# Reading a minibinder's interface, swap by swap

Our target is a chemotaxis methyl-accepting receptor HlyB-like 4HB MCP domain-containing protein from an Acidobacteriota bacterium.

Target sequence: MMIIASVETYAQKKRPTTTKRRPAATAPAVVDMRPEASQVSEQITIFTKFLYVYGKIVNGLEFAEDQAKRGQVTPEIVAQNRKSKEALVANINGLRVGIEKIVQEFKSNPRMQVQYLKLSYASEAAANAEQLASASRYDEAGQAMVTAIQRMAETMLSMRLM

Starting minibinder, 82 residues: MSKASKAKRFFARIRPILKRIFDQLIEIYEETGLMDEKEIKKRKKEYKEYLDTMGEYAYYEEFIDDDDEDEDEDKKKKKKKK

Co-folded model of the target and the binder:
């Protein structure tokens, strides 16, 4: 092994010839991806915690909205319900923004382009959930958030296969 | 119309999907070293707690079709015996 080739800096050289080479953990691939995996895993936890608050809130929102359509609630209750829905939608937006920050970090990393793409599908699912919740399609919005979690898990799976 | 039933159906629908996802995640964590053993154990416990909580909302309605009674004890006894 001689002097290092000019352009093939350590990055390429590490990949093909450097040793670590266990296919699943070439050069410190697994170690290098711990921070990224931790970020995605935390988002999965945040979404899951939200989903269970979500399921309880949505039940009340649907009841109140149904009663409002029948004229069976005061204007005060209508306004209160609207505020609760707006807060719910804002929380989903916050979840999407959290994913999108990570998507942008992965996008700027040439080694994470597969993960960037897969994670952007999770961001898209969260955006879909936000739109559905805004339209009071709460069951479908919840399913879209589960889809986002699935896409995040697939992103983590792709880290294993690097 | 029972709106509570709708929320319980939501949890019943998503819980098995989430369980499968969480089982896959734990397998990935253990296989890859992306997370150390203490953190894996913590995640397992957290995921189980989330699933159990969702199951309480979804599962309980299945055999308490008749209004759970608010714990007038009498119903409580009946359920425990069987």
């Amino acid at each position: 092994m001689m002097i290092i080739a000019s352009v093939e800096t350590y990055a390429q050289k590490k990949r093909p010839t450097t040793t670590k080479r266990r296919p699943a953990a070439t050069a410190p691939a697994v170690v290098d991806m711990r921070p990224e995996a931790s970020q995605v895993s935390e988002q999965i936890t945040i979404f899951t915690k939200f989903l269970y608050v979500y399921g309880k809130i949505v039940n009340g929102l649907e009841f109140a909205e149904d009663q409002a359509k029948r004229g069976q609630v005061t204007p005060e209750i209508v306004a209160q319900n609207r505020k609760s829905k707006e807060a719910l939608v804002a929380n989903i937006n916050g979840l999407r923004v959290g994913i999108e920050k990570i998507v942008q970090e992965f996008k700027s990393n040439p080694r994470m382009q597969v993960q960037y793409l897969k994670l952007s599908y999770a961001s898209e699912a969260a955006a879909n959930a936000e739109q559905l919740a805004s339209a009071s399609r709460y069951d479908e919005a919840g399913q879209a958030m589960v889809t986002a979690i699935q896409r995040m898990a697939e992103t983590m799976l792709s880290m294993r296969l690097m | 119309m029972s709106k509570a039933s709708k929320a319980k159906r939501f949890f019943a629908r998503i819980r098995p999907i989430l369980k499968r996802i969480f089982d896959q995640l734990i397998e990935i964590y253990e296989e890859t070293g992306l997370m150390d053993e203490k953190e894996i154990k913590k995640r397992k416990k957290e995921y189980k707690e989330y699933l159990d909580t969702m199951g309480e909302y979804a599962y309980y309605e299945e055999f308490i079709d008749d209004d759970d009674e608010d714990e007038d004890e009498d119903k409580k006894k009946k359920k425990k015996k069987k």

The binder lays two helices against a helical face of the target. Its first helix runs from target Glu62, past Val146 and Ile149, to Arg160, making mostly hydrophobic contacts. Its second returns along target Thr45, Lys49, Tyr52 and Lys56.

All the structures here are computed, so every effect on binding is a prediction, not a measurement. Each design makes swaps in the reference, meaning the best binder so far, and is compared with it.

## Design 1: A7V and Y47F

Predicted affinity decreases sharply. Binder Ala7 grazes target Gly55 and Asn59, whereas valine packs against Asn59. At binder position 47, removing the hydroxyl loses a faint contact with target Ser41. These small changes don't explain the drop, though branched valine is generally less comfortable in a helix than alanine.

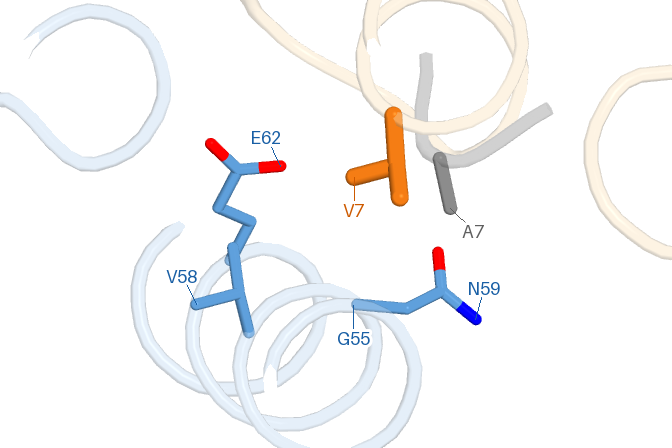
A7V beside target Gly55, Val58, Asn59 and Glu62, with the old side chain gray, the new one orange and target residues blue. Throughout, dashed lines are the polar contacts of just the one model drawn; the description keeps to bonds found in a majority of the models.

## Design 2: S5T and Y57E

Predicted affinity holds steady. Binder position 5, in a loop, has no lasting contact either way. Binder Tyr57 rests on target Lys56; glutamate adds a salt bridge there and a hydrogen bond to target Tyr52. Exposed polar bonds compete with water, which may limit their value. The reference stays.

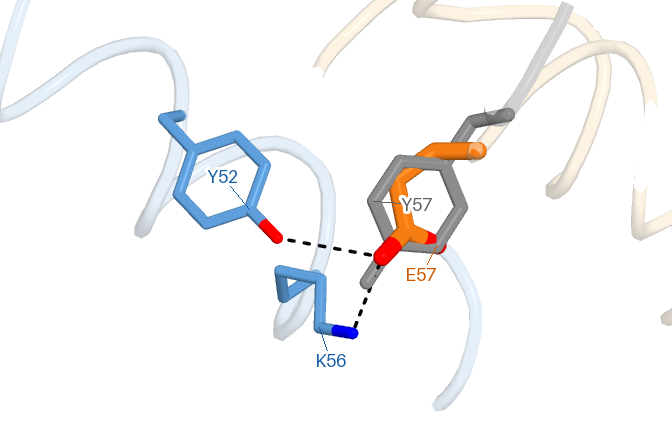
Y57E with target Tyr52 and Lys56.

## Design 3: S5T and I28V

This design is expected to be a stronger binder. Binder Thr5 again makes no steady contact, and Val28 packs against target Leu157 as isoleucine did. Elsewhere, binder Arg43 settles against target Ser41, while Arg13 loses its salt bridge to target Asp139. The contacts offer no clear explanation, but both swaps enter the reference.

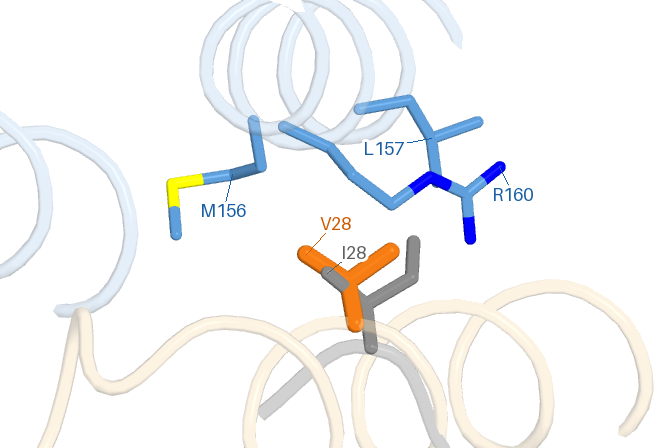
I28V near target Met156, Leu157 and Arg160, with the old binder laid onto the new pose.

## Design 4: A7Q, M35I and Y50H

The trio is predicted to bind more weakly. Binder Gln7 only skims the target, and Ile35 packs on target Ala37 and Ser38, where methionine made glancing contacts. On the second helix, His50 keeps tyrosine's contacts with target Thr48 and Lys49 but loses Thr45. The smaller ring may cover this patch less well.

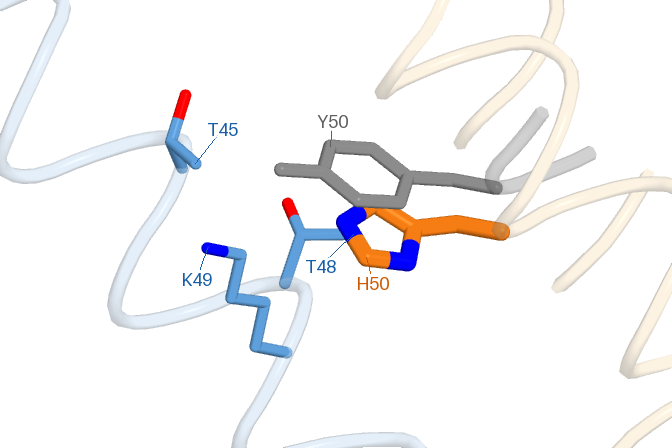
Y50H with target Thr45, Thr48 and Lys49.

## Design 5: K6V and E31I

Here predicted affinity decreases steeply. Binder Lys6 packs on target Asn59 and pairs with Glu62; valine merely rests against Glu62. At the first helix's other end, Ile31 gives up glutamate's salt bridge to target Arg160 and finds no partner. Losing both charge pairs with little packing in return is a plausible cause.

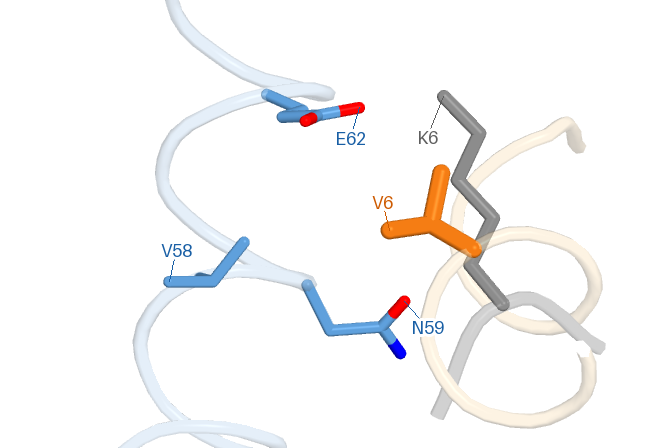
K6V near target Val58, Asn59 and Glu62.

## Design 6: L25Q and Y50M

A much weaker binder is expected, and the model cannot place it reliably. In the reference, binder Leu25 nestles among target Ile44, Ala153 and Met156, a greasy site that should suit a polar amide poorly. Methionine also removes the binder ring covering target Thr45, Thr48 and Lys49. Either swap could be responsible.

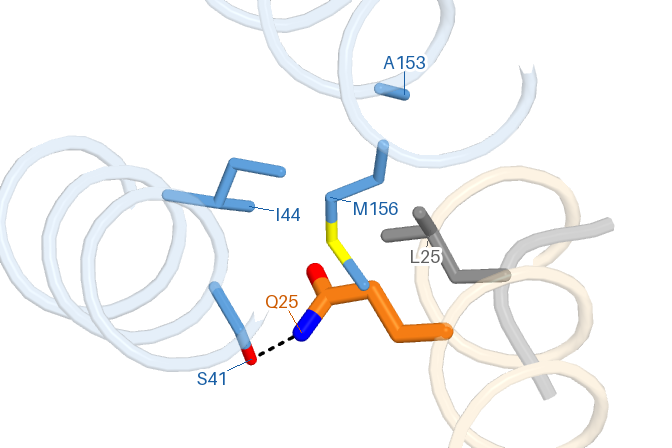
L25Q with target Ser41, Ile44, Ala153 and Met156.

## Design 7: F11L and Y29F

This pair is predicted to bind far more weakly. Binder Phe11 lies across target Tyr52, Gly55 and Lys56, while leucine just brushes Leu51. Glycine leaves an open patch that a flat ring probably fills better. Binder Phe29 keeps tyrosine's packing on target Met156 but cannot hydrogen-bond to Ser41.

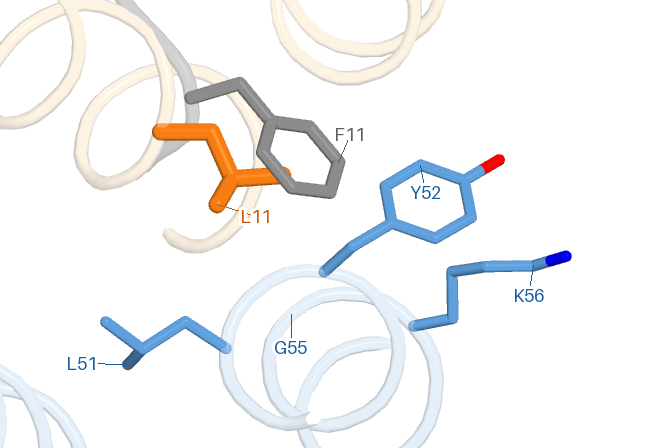
F11L near target Leu51, Tyr52, Gly55 and Lys56.

## Design 8: F10M, F11L and F22V

Predicted affinity decreases. Binder Met10 keeps target Tyr54 and picks up Asp139, but loses phenylalanine's contacts with Gly55 and Gly142. Binder Leu11 retains only target Gly55, and Val22 no longer reaches target Thr48. Although binder Leu18 gains some packing, three smaller side chains seem unable to replace three rings.

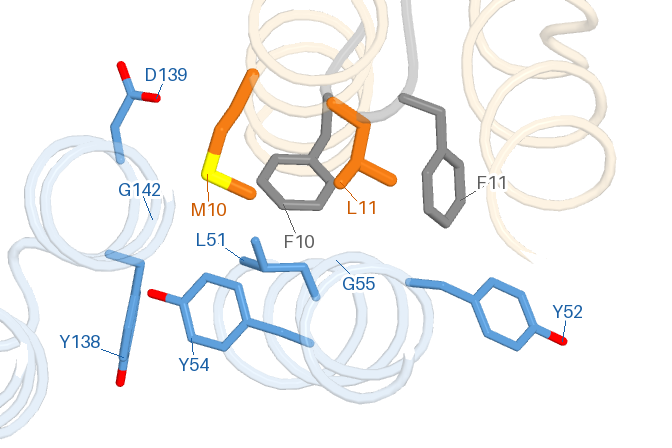
F10M and F11L amid target Leu51, Tyr52, Tyr54, Gly55, Asp139 and Gly142.

## Design 9: A4S, V28E and E31D

The result is expected to be a weaker binder. Binder Ser4 loses alanine's light touch on target Asn59. Binder Glu28 still packs on target Leu157 and now pairs with Arg160, while the shorter Asp31 lets go of that arginine. The salt bridge effectively moves, perhaps at the cost of putting charge beside a hydrophobic residue.

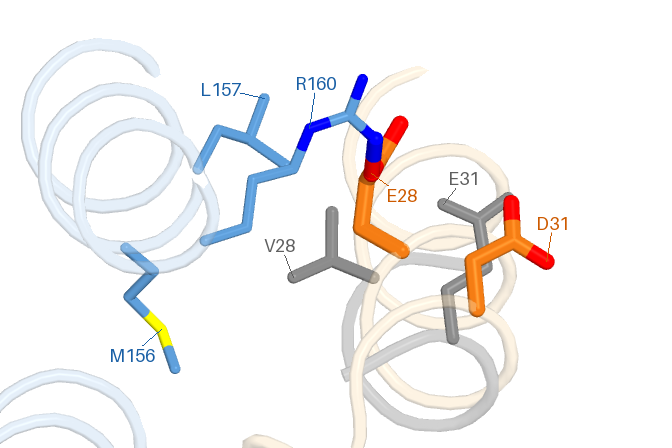
V28E and E31D near target Met156, Leu157 and Arg160.

## Design 10: F22S and R43Y

Predicted affinity decreases dramatically, leaving no trustworthy pose. Little serine replaces the binder ring that packed on target Thr48. Tyrosine replaces binder Arg43, which hydrogen-bonded to target Ser41 and Thr45 and paired with Glu42. Without a reliable structure, the two effects can't be separated.

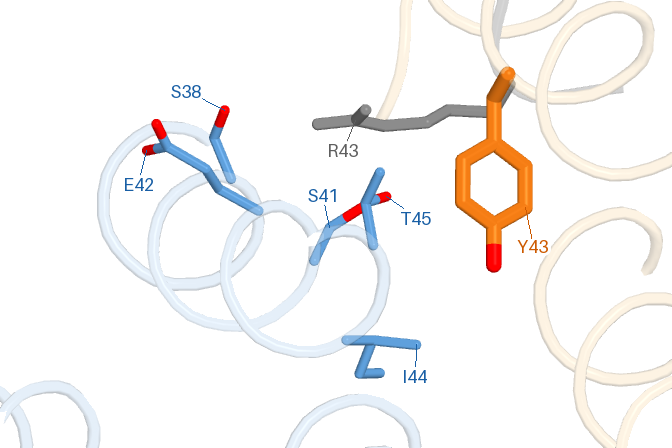
R43Y with target Ser38, Ser41, Glu42, Ile44 and Thr45.

## Design 11: I17T, L18F and Q24L

This design is predicted to bind much more weakly. Locally, things look promising: binder Thr17 keeps target Val146, Phe18 adds target Leu51 and Val146 to Ile149, and Leu24 packs on target Ala153 and Leu157. But the pose shifts, pulling binder Leu25 off target Ala153 and Met156. Extra bulk mid-interface may be levering the helix away.

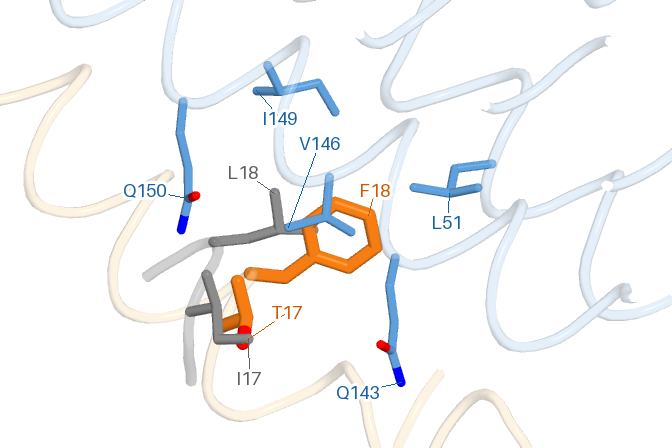
L18F and I17T beside target Leu51, Gln143, Val146, Ile149 and Gln150.

## Design 12: Q24E

With this single swap, predicted affinity decreases. Both side chains graze target Leu157, and glutamate forms no salt bridge with target Arg160. The contacts say little, though an unpaired charge beside leucine may be unwelcome.

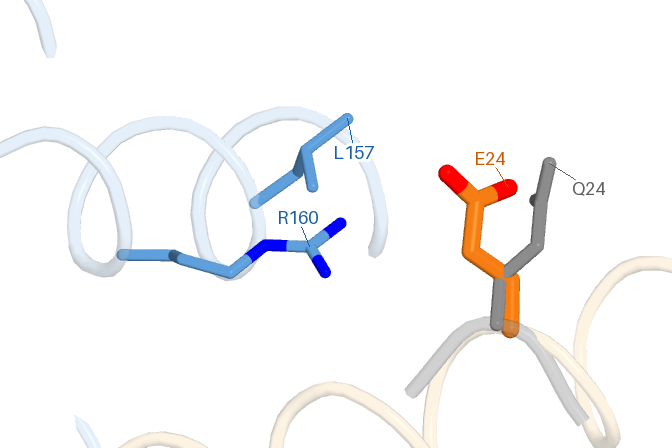
Q24E near target Leu157 and Arg160.

## Design 13: K3L

Binding is predicted to stay about the same. Binder Lys3 hardly meets target Asn59, whereas leucine packs on Asn59 and Phe63 and adds a backbone hydrogen bond. Contacts from a presumably flexible terminal loop may be worth little. The reference is unchanged.

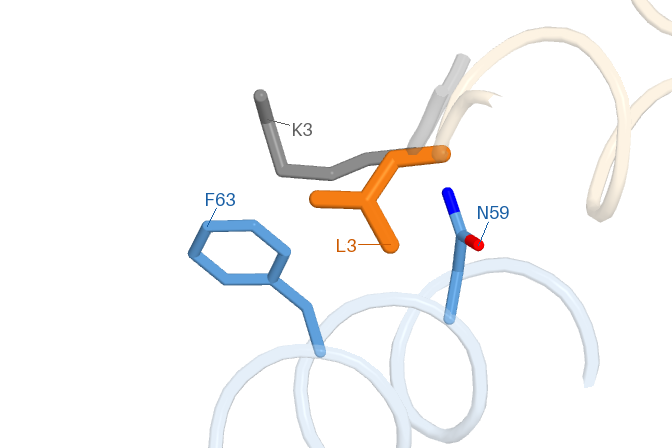
K3L with target Asn59 and Phe63.

## Design 14: K6F

This variant is predicted to bind more tightly. Lysine's salt bridge to target Glu62 disappears, but the binder's new ring packs among target Tyr54, Gly55, Val58, Glu62, Tyr138 and Asp139. Binder residues 6 and 7 also gain backbone hydrogen bonds to target Asn59. Filling this partly aromatic pocket, which valine did not do in design 5, apparently outweighs the lost charge pair. Phe6 joins the reference.

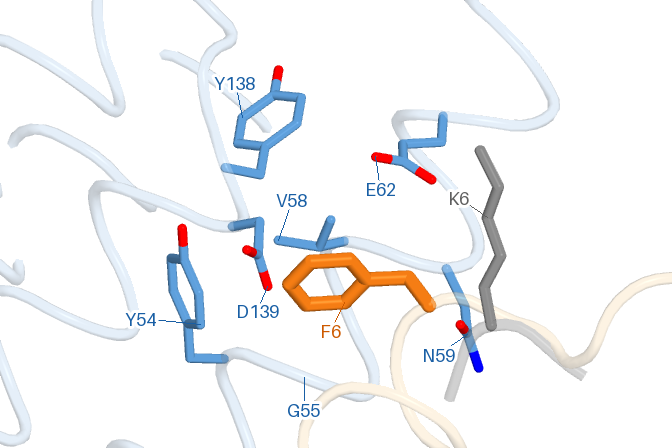
K6F among target Tyr54, Gly55, Val58, Asn59, Glu62, Tyr138 and Asp139.

## Design 15: R43K

Predicted affinity is essentially unchanged. Binder Arg43 hydrogen-bonds to target Ser41 and Thr45, while lysine only skims Thr45. Those bonds appear dispensable, at least with the positive charge preserved. The reference keeps arginine.

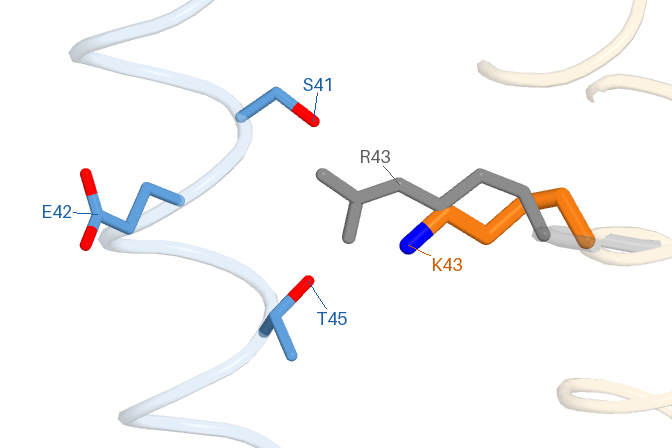
R43K near target Ser41, Glu42 and Thr45.

## Design 16: R20P, Y47L and T53L

Predicted affinity increases. Binder position 20 has no steady target contact before or after. Binder Leu47 packs on target Thr48, where tyrosine had no lasting partner, and Leu53 follows threonine in resting on target Tyr52. Binder Phe22 gains target Ile44 and Ile149, although Leu25 trades Ile44 for Leu157 and Tyr29 loses its bond to target Ser41.

Better hydrophobic packing may explain the gain, but no swap is isolated, including the normally helix-disrupting proline. All three enter the reference.

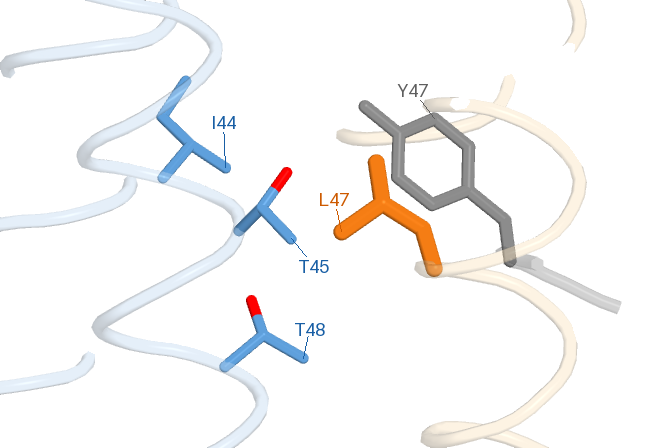
Y47L with target Ile44, Thr45 and Thr48.

## Design 17: L25M

The design is expected to bind about as well as the reference, which stays. Like leucine, binder Met25 packs on target Ala153 and Met156, though it exchanges Leu157 for Ile44. The site seems content with either medium-sized hydrophobic side chain.

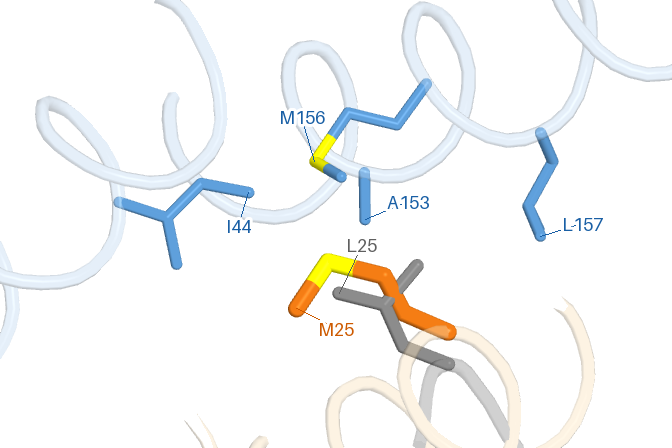
L25M among target Ile44, Ala153, Met156 and Leu157.

## Design 18: L47A and Y50H

This pair is predicted to bind more weakly. Binder Ala47 falls short of target Thr48, and His50 keeps target Lys49 while trading Tyr52 for Thr48. Binder Phe22 also loses target Ile44 and Ile149, hinting that Leu47 supports that cluster. However, histidine appeared in design 4 too, and may share the blame.

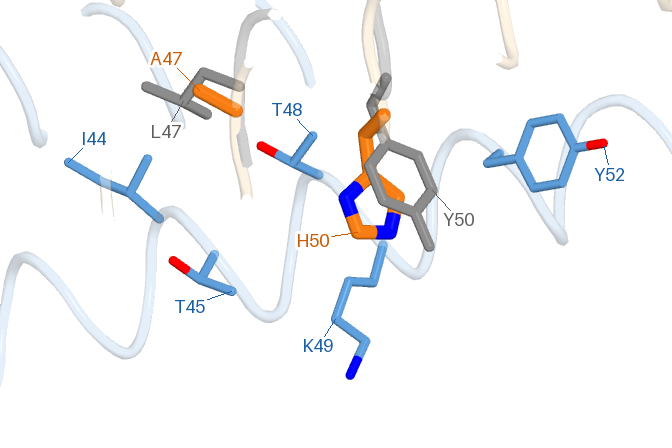
Y50H and L47A near target Ile44, Thr45, Thr48, Lys49 and Tyr52.

## What this target wants

The best binder overall is design 16, carrying S5T, K6F, R20P, I28V, Y47L and T53L. Its interface is modeled with confidence, and it is predicted to bind far more tightly than the start.

Final sequence: MSKATFAKRFFARIRPILKPIFDQLIEVYEETGLMDEKEIKKRKKELKEYLDLMGEYAYYEEFIDDDDEDEDEDKKKKKKKK

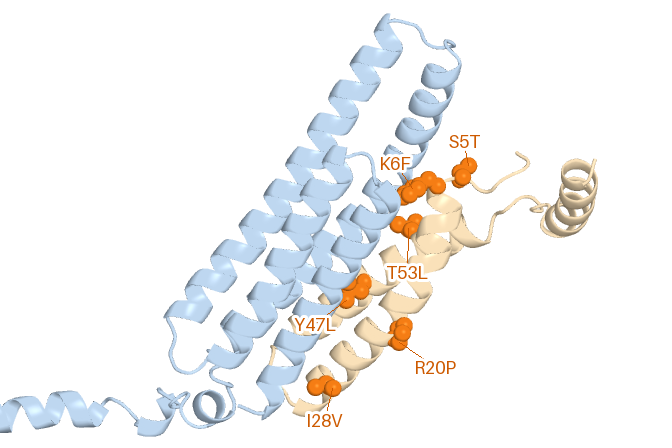
The final complex, with the target pale blue, the binder pale orange and side chains that differ from the start as orange spheres.

The predictions favor aromatic rings at binder positions 6, 10 and 11, around target Tyr52, Tyr54 and Gly55. Phe6 has the clearest support, having been tested alone. Further along, they favor a hydrophobic stripe against target Val146, Ile149, Ala153, Met156 and Leu157: binder Ile14, Ile17, Leu18, Phe22, leucine or methionine at 25, and Val28. On the binder's second helix, they favor Leu47 and Tyr50 over target Thr48, Lys49 and Tyr52, with arginine or lysine at 43.

The predictions disfavor shrinking the binder's rings, crowding its position 18, making 25 polar, or adding negative charge at 24 or 28, though most of that evidence comes from combined swaps. Extra salt bridges and loop contacts bring no clear predicted benefit. What the models reward is packing that fills the target's hollows while keeping the helices seated.